# Tuning a minibinder against an Ermolyevavirinae polynucleotide kinase

The target is polynucleotide kinase from Ermolyevavirinae.

Target sequence: MRKVIFLDFDGVINAQTGEWKTVDVPEFIGGCPHSTKMVQTLNILIERSQADLVISSTWRLGTDIITLQQVCTALGIKGRVIGKTDSLGKWTVRGNEIAKYIDENKEQLGYDYSWNYKSYVILDDDSDMLLPQAANFVRIDNEVGITLEDVEKAMQVLSR

Starting minibinder: MKKEDLTFGPIDYNPSDHSYTVEADDGDEVYDVVFKRTIDGVEPAGLYDADTNEPIFSLDGDYEADPDEEDYEELKEALNDYVEEED

Computed backbone of the complex, before any changes:
Amino acid sequence: MRKVIFLDFDGVINAQTGEWKTVDVPEFIGGCPHSTKMVQTLNILIERSQADLVISSTWRLGTDIITLQQVCTALGIKGRVIGKTDSLGKWTVRGNEIAKYIDENKEQLGYDYSWNYKSYVILDDDSDMLLPQAANFVRIDNEVGITLEDVEKAMQVLSR
Amino acid sequence: MKKEDLTFGPIDYNPSDHSYTVEADDGDEVYDVVFKRTIDGVEPAGLYDADTNEPIFSLDGDYEADPDEEDYEELKEALNDYVEEED
Repeated sequence: MRKVIFLDFDGVINAQTGEWKTVDVPEFIGGCPHSTKMVQTLNILIERSQADLVISSTWRLGTDIITLQQVCTALGIKGRVIGKTDSLGKWTVRGNEIAKYIDENKEQLGYDYSWNYKSYVILDDDSDMLLPQAANFVRIDNEVGITLEDVEKAMQVLSR
Repeated sequence: MKKEDLTFGPIDYNPSDHSYTVEADDGDEVYDVVFKRTIDGVEPAGLYDADTNEPIFSLDGDYEADPDEEDYEELKEALNDYVEEED
């Protein structure tokens, strides 16, 4: 059973407050605002869990997974980008996009048919997740970005 | 459709995908509404003609069709109020 982090970027690896920087990545249009400290914090989770990454950020729009891996590498994010969620348009919640990815990829992930999948965690500053996803959701405070407390919550989700 | 014109029937729950279905009547037409519960409330996921089963919109299925914005917001608000009353 593969462990997966559904990873948002804005509000997670950057915050409205504090210092941030950006880098240019070939084939990626736009800046990549991030905090080195928040990326290092995320890397603690990635290294401890050995989870792979599925990108759920708006940065995934119009960007293939090869380029998203290059973005992660340029930001110093450790871990393998194995996919991205589909955009289902402005009318659906992000939880639907995540559920669709899991349903379409559950065989490859080694997940059973049950909705009680224990091997994934959602890191997002927005709370538009489905109610059954609540046990897998670690809501990040976008004022500060990912913290060590969030990492511990995510490790608890992934160790269930 | 308008929020004040909508009436709803009994809510059915589908445990296989955690979706909910309710019949809605806006005075002119009868619909089957599919919705999901989120951490923050109720989100419509589909609206179907109750007689033909033709999708008016569907956000989760193979036939993804976008809703009219005004109709979506009216339905969402009415559903949230109805579900809160039933909870």

The structures and binding effects below are computed rather than measured, so treat them as plausible guesses.

## 1. K36W

K36W was predicted to impair binding. In the starting binder, K36 on strand 3 lay against the target's L130. Tryptophan offers more nonpolar surface than lysine, but it is rigid and harder to accommodate. The mutant could not be placed reliably on the target, leaving the cause unclear, and the starting sequence remained the working design.

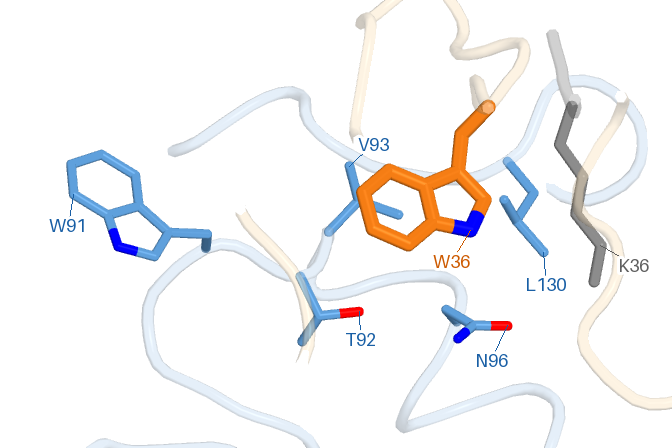
Close-up of K36W near target W91, T92, V93, N96 and L130, with the old side chain in gray, the new one in orange and target residues in blue. Here and below, any dashes link polar atoms that lie close in one sampled model; the description keeps to bonds found in a majority of the models.

## 2. I39V/E43N/L59K/E69Q

This combination was predicted to impair binding severely. Loop residue I39 had made a backbone hydrogen bond to the target's M129 and nestled against its A134 and F137. E43 on strand 4 had touched target V93, while L59 in a loop and E69 on helix 1 had both met target W91. No dependable pose emerged, and with several patches disturbed together, no single swap could be blamed.

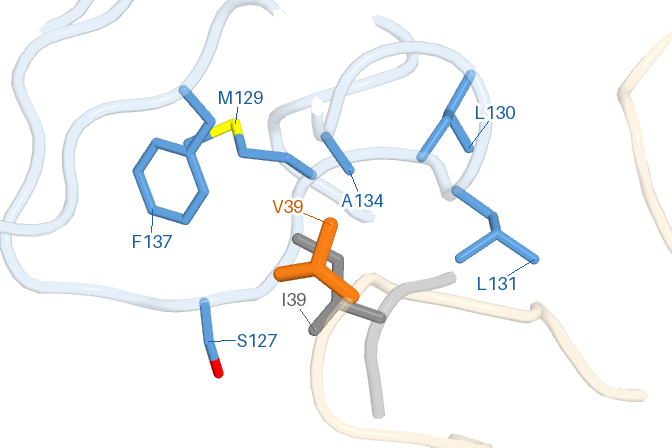
I39V with target S127, M129, L130, L131, A134 and F137.

## 3. I39V

On its own, I39V was predicted to leave binding about unchanged. Valine keeps isoleucine's branched, nonpolar character with one carbon fewer. It preserved the backbone bond to target M129 and the contact with A134, though it no longer reached F137. The swap was not kept, but its neutrality suggested that mutant 2 had needed its other swaps to fail so badly.

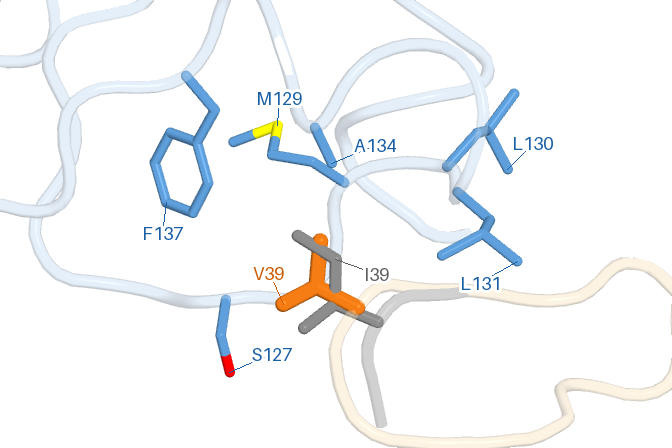
The lone I39V swap beside target S127, M129, L130, L131, A134 and F137.

## 4. R37W/D66M

A large loss of binding was predicted for R37W/D66M. R37 on strand 3 had rested against the target's L131 and shared a backbone hydrogen bond with it, and loop residue D66 had touched target W91. Greasier side chains might seem suited to such nonpolar partners, but the mutant found no convincing position on the target.

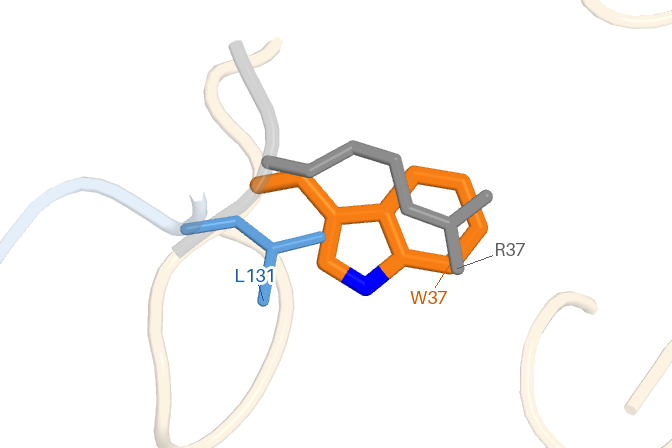
R37W next to target L131.

## 5. H18M/E69L

These swaps were predicted to impair binding. H18 on strand 2 had sat against the target's W115 and P132, and E69 against its W91. Both replacements traded polar groups for nonpolar ones, yet the modelled complex became too uncertain to show which was at fault.

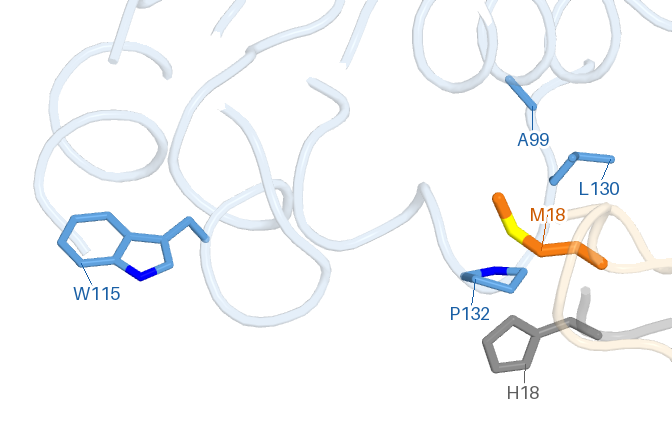
H18M among target A99, W115, L130 and P132.

## 6. I39V/E69F

Here the prediction was sharply impaired binding, with no trustworthy pose. Since I39V alone had been neutral, suspicion fell on E69F or on the pairing. Phenylalanine could in principle stack with the target's W91, which E69 had touched, but nothing suggested that it did.

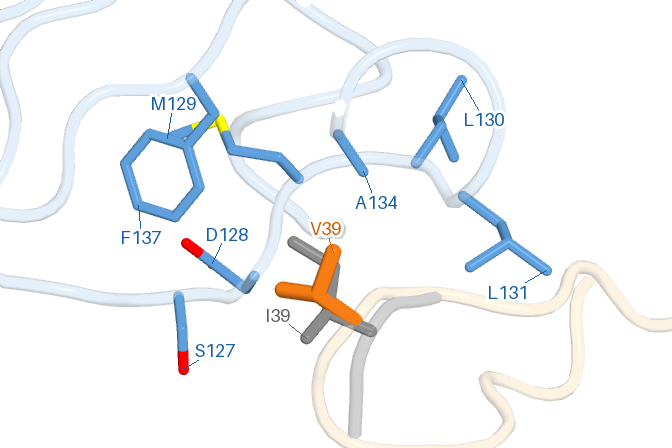
I39V with target S127, D128, M129, L130, L131, A134 and F137.

## 7. E69N

The single swap E69N was predicted to impair binding. Asparagine is shorter than glutamate and uncharged, and the binder's placement became unreliable. Glutamine, leucine and phenylalanine had also appeared here in losing mutants, so glutamate's charge may have mattered beyond its contact with target W91, although no salt bridge was seen.

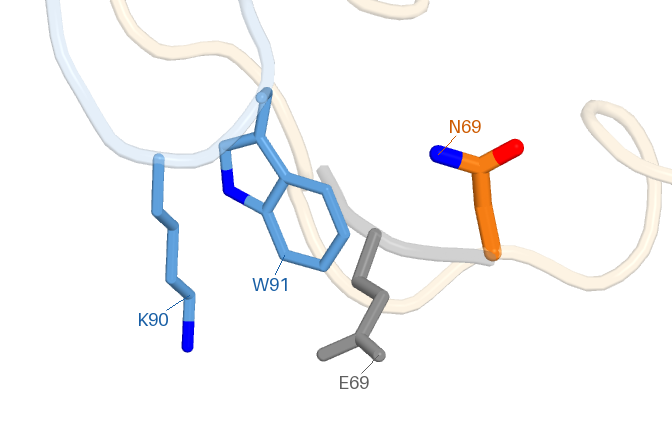
E69N beside target K90 and W91.

## 8. R37V/T38W/D40N/D60H

Binding was predicted to be greatly impaired in this mutant. R37 had paired with the target's L131, loop residue T38 had touched its V93, and D40 had hydrogen bonded to its S127. D60, in another loop, had made no lasting contact. There was no credible complex to inspect, but changing so much of the stretch that met the target's backbone, including a bulky ring at 38, plausibly spoiled the fit.

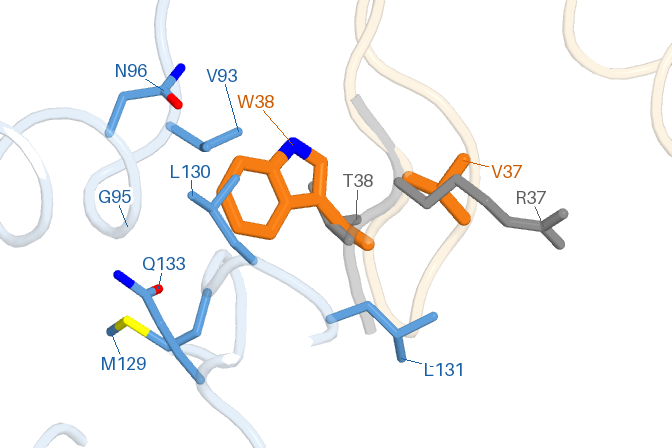
T38W and R37V, with the mutant laid onto the earlier design's pose, near target V93, G95, N96, M129, L130, L131 and Q133.

## 9. E74Q

E74Q made no appreciable difference to predicted binding. Neither glutamate nor glutamine at this helix 1 position held a consistent contact with the target, which probably explains why removing the charge mattered so little. The working design stayed the same.

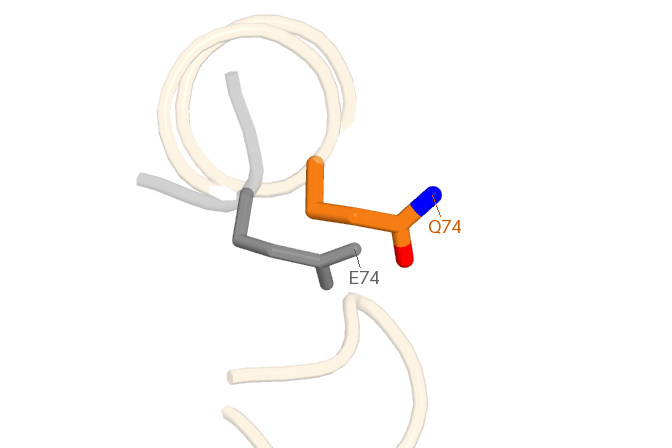
E74Q, with no target residue close enough to draw.

## 10. R37K/D40V/E43Q/L59S

Together, these swaps were predicted to impair binding. K37 kept arginine's backbone bond and contact with target L131, Q43 still touched target V93, and S59 met both W91 and T92 of the target. However, V40, whose side chain cannot hydrogen bond, lost aspartate's link to target S127, and the binder's D66 came away from W91. The missing hydrogen bond was a reasonable suspect, though D40V was never tested alone.

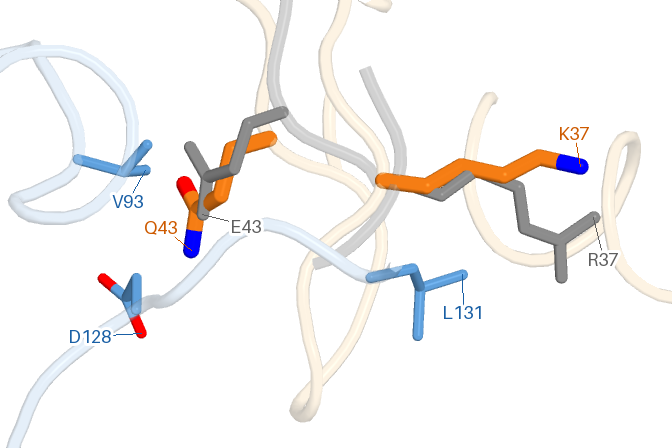
R37K and E43Q with target V93, D128 and L131.

## 11. I39A/E64D

I39A/E64D was predicted to impair binding heavily, and no reliable pose was found. Loop residue E64 had only grazed the target's L88, whereas I39 had sat against its A134 and F137. The likelier problem was therefore alanine, which may have left too much of that nonpolar patch uncovered even though valine had sufficed.

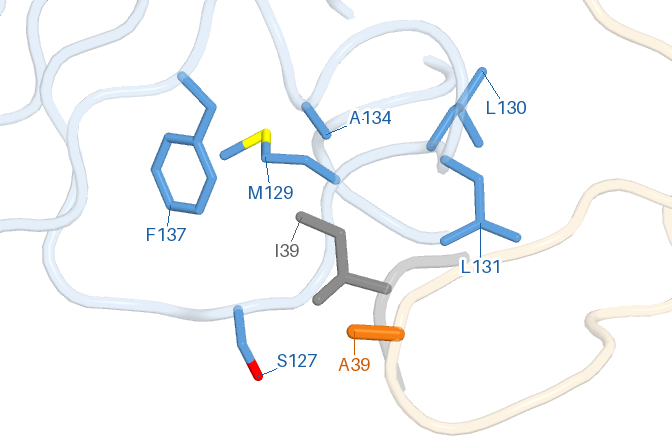
I39A facing target S127, M129, L130, L131, A134 and F137.

## 12. K36W/E43Y

This pair was predicted to improve binding and became the working design. Where K36 had touched target L130, W36 spread across the target's T92, V93 and N96. Y43 kept glutamate's contact with V93 and also reached target D128. The binder's T38 picked up D128 too, and D40 settled against target S127, while D66 lost its contact with target W91.

K36W alone had been unfavorable, so E43Y was needed here, although it was never tried by itself. Perhaps the two rings supported each other around V93, and removing a negative charge near D128 may also have helped.

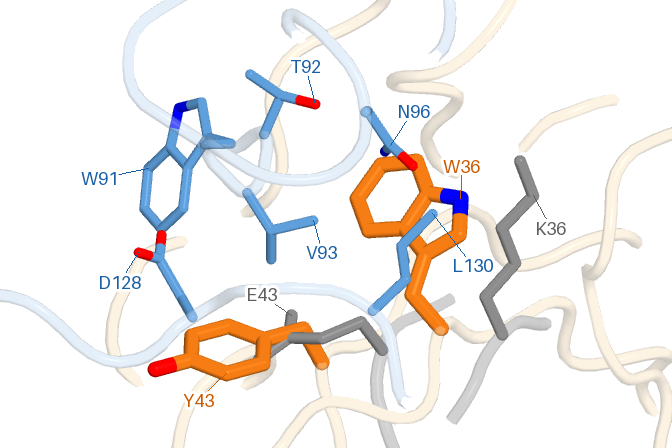
K36W and E43Y with target W91, T92, V93, N96, D128 and L130.

## 13. R37S/T38Q/I39F/L59V

Relative to the new working design, these swaps were predicted to impair binding drastically. Binder residues 37 to 39 had made the backbone bonds to target L131 and M129, with T38 against the target's V93, D128 and M129, and I39 against its S127, M129, A134 and F137. L59 had touched target W91. Phenylalanine may have crowded the site at 39, but without a believable pose the swaps could not be disentangled.

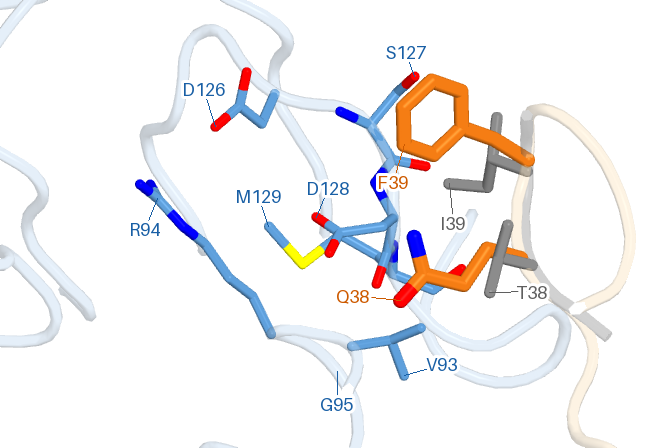
I39F and T38Q, with the mutant laid onto the earlier design's pose, near target V93, R94, G95, D126, S127, D128 and M129.

## 14. Y43N

Y43N was predicted to impair binding. Asparagine still touched the target's V93 but fell short of its D128. Since asparagine is also uncharged, this isolated swap suggested that tyrosine contributed through its reach and broad ring, beyond simply removing glutamate's charge. Y43 stayed.

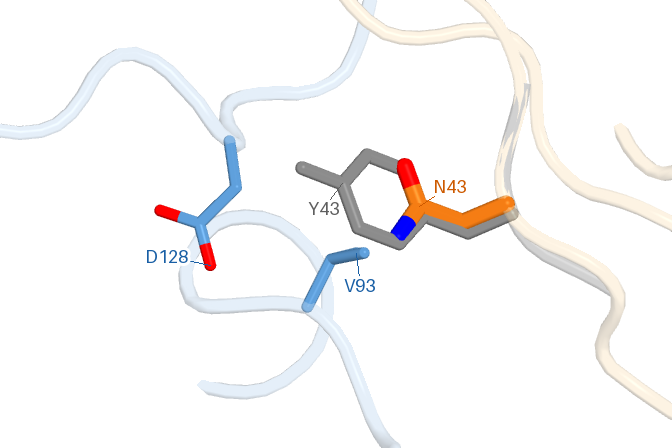
Y43N beside target V93 and D128.

## 15. H18N/R37L/Y43H/E69N

The prediction for this set was impaired binding, and the binder shifted on the target. N18 exchanged histidine's contact with target W115 for a hydrogen bond to N96 and a contact with L130. L37 retained only the backbone bond to target L131, H43 kept target V93 but missed D128, and N69 drifted off target W91.

Elsewhere, the binder's T38, D40 and P67 lost packing against target M129, S127 and W91, respectively. The new hydrogen bond apparently could not make up for such widespread loosening.

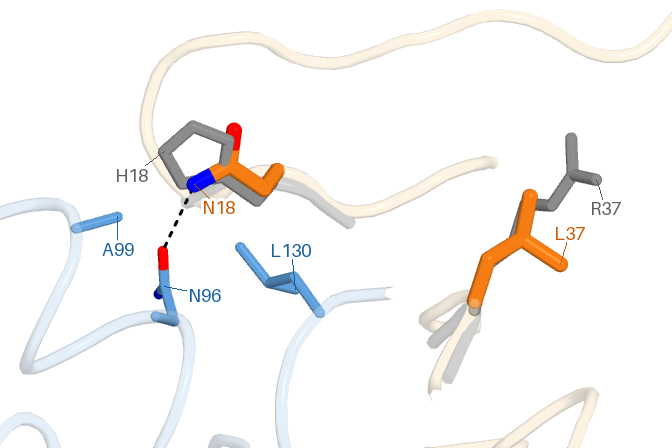
H18N and R37L, with the old binder laid onto the new pose, near target N96, A99 and L130.

## 16. R37F/E69L

R37F/E69L was predicted to impair binding. Locally, little changed: F37 kept the backbone bond and contact with target L131, and L69 still met target W91. The binder's L59 even gained a backbone hydrogen bond to target T92. But W36 lost the target's T92 and V93, and T38 lost its D128, so the cost may have come from unsettling the neighbors.

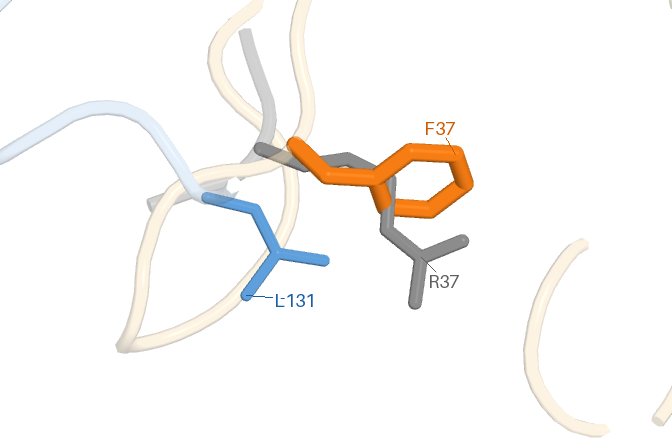
R37F against target L131.

## 17. I39V

In the W36/Y43 background, I39V was predicted to improve binding, and it joined the working design. V39 kept the backbone bond to target M129 and the contacts with S127, A134 and F137. It no longer packed against M129, and the binder's H18 left target W115.

Those losses do not explain a gain. Valine did reach F137 this time, unlike in mutant 3, so the earlier swaps may have seated the loop in a way that suited the smaller side chain.

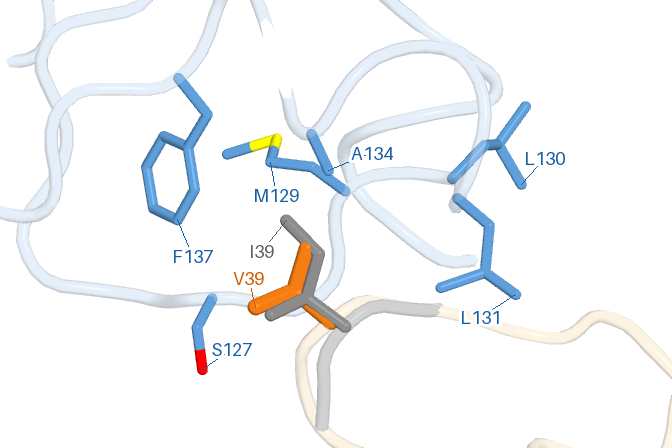
I39V in the W36/Y43 background, with target S127, M129, L130, L131, A134 and F137.

## 18. L59V/A65T/D66E/E73Y

These swaps were predicted to improve binding and were all kept. V59 touched the target's W91 as leucine had, E66 only brushed it as aspartate had, and loop residue 65 stayed clear of the target. On helix 1, Y73 made a faint contact with W91 that glutamate had lacked. Such modest changes gave no clear explanation, and none of the swaps could be credited individually.

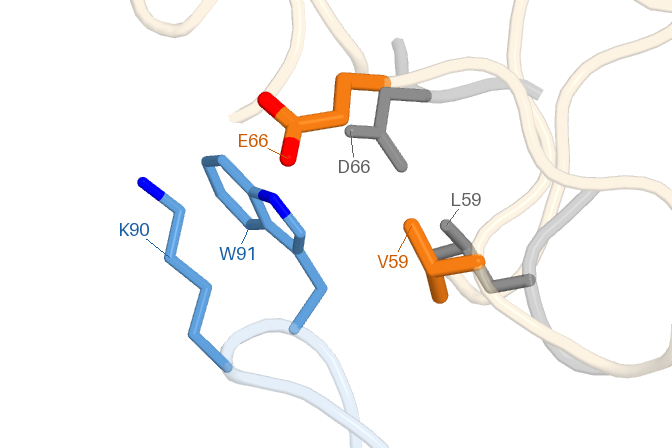
L59V and D66E near target K90 and W91.

## The final design and what the target wants

The best design overall carried K36W/I39V/E43Y/L59V/A65T/D66E/E73Y and was predicted to bind far better than the start, with a confidently modelled interface.

Final sequence: MKKEDLTFGPIDYNPSDHSYTVEADDGDEVYDVVFWRTVDGVYPAGLYDADTNEPIFSVDGDYETEPDEEDYYELKEALNDYVEEED

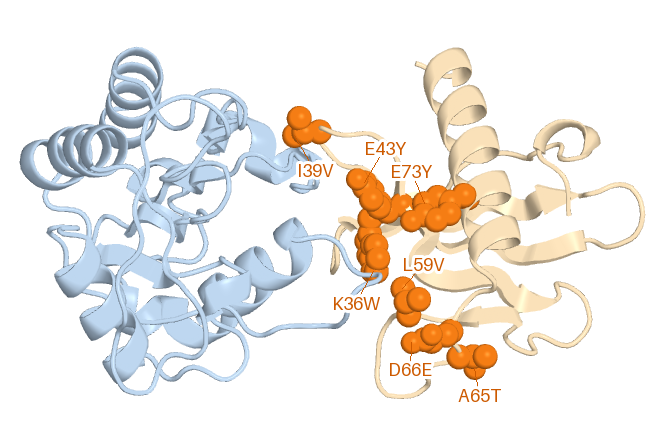
The whole final complex, with the target in pale blue, the binder in pale orange and side chains that differ from the start as orange spheres.

The predictions favor a binder anchored through residues 37 to 40. In the final model, R37, V39 and D40 made backbone hydrogen bonds to the target's L131, M129 and S127, respectively, and D40 made a further bond to S127. Position 39 appears to want a medium-sized, branched nonpolar side chain against target A134 and F137. R37, T38 and D40 look best left alone, although they were only ever changed in combinations.

Next to that anchor, the predictions favor tryptophan at 36 together with tyrosine at 43. W36 covered the target's T92, V93, N96 and L130, while Y43 spanned its V93 and D128. The target's W91 was surrounded by the binder's V59, P67, E69 and Y72, where a compact nonpolar residue at 59 and glutamate at 69 look the safest choices. At the edge, the binder's H18 rested against target P132.

The predictions argue against W36 without its partner, a shorter side chain at 43, and replacing E69. Alanine or phenylalanine at 39 also looks risky, though neither was tested alone. Adding nonpolar bulk beside a nonpolar target residue was no guarantee of better predicted binding, and both K36W and I39V showed that a swap's value can depend on the rest of the binder.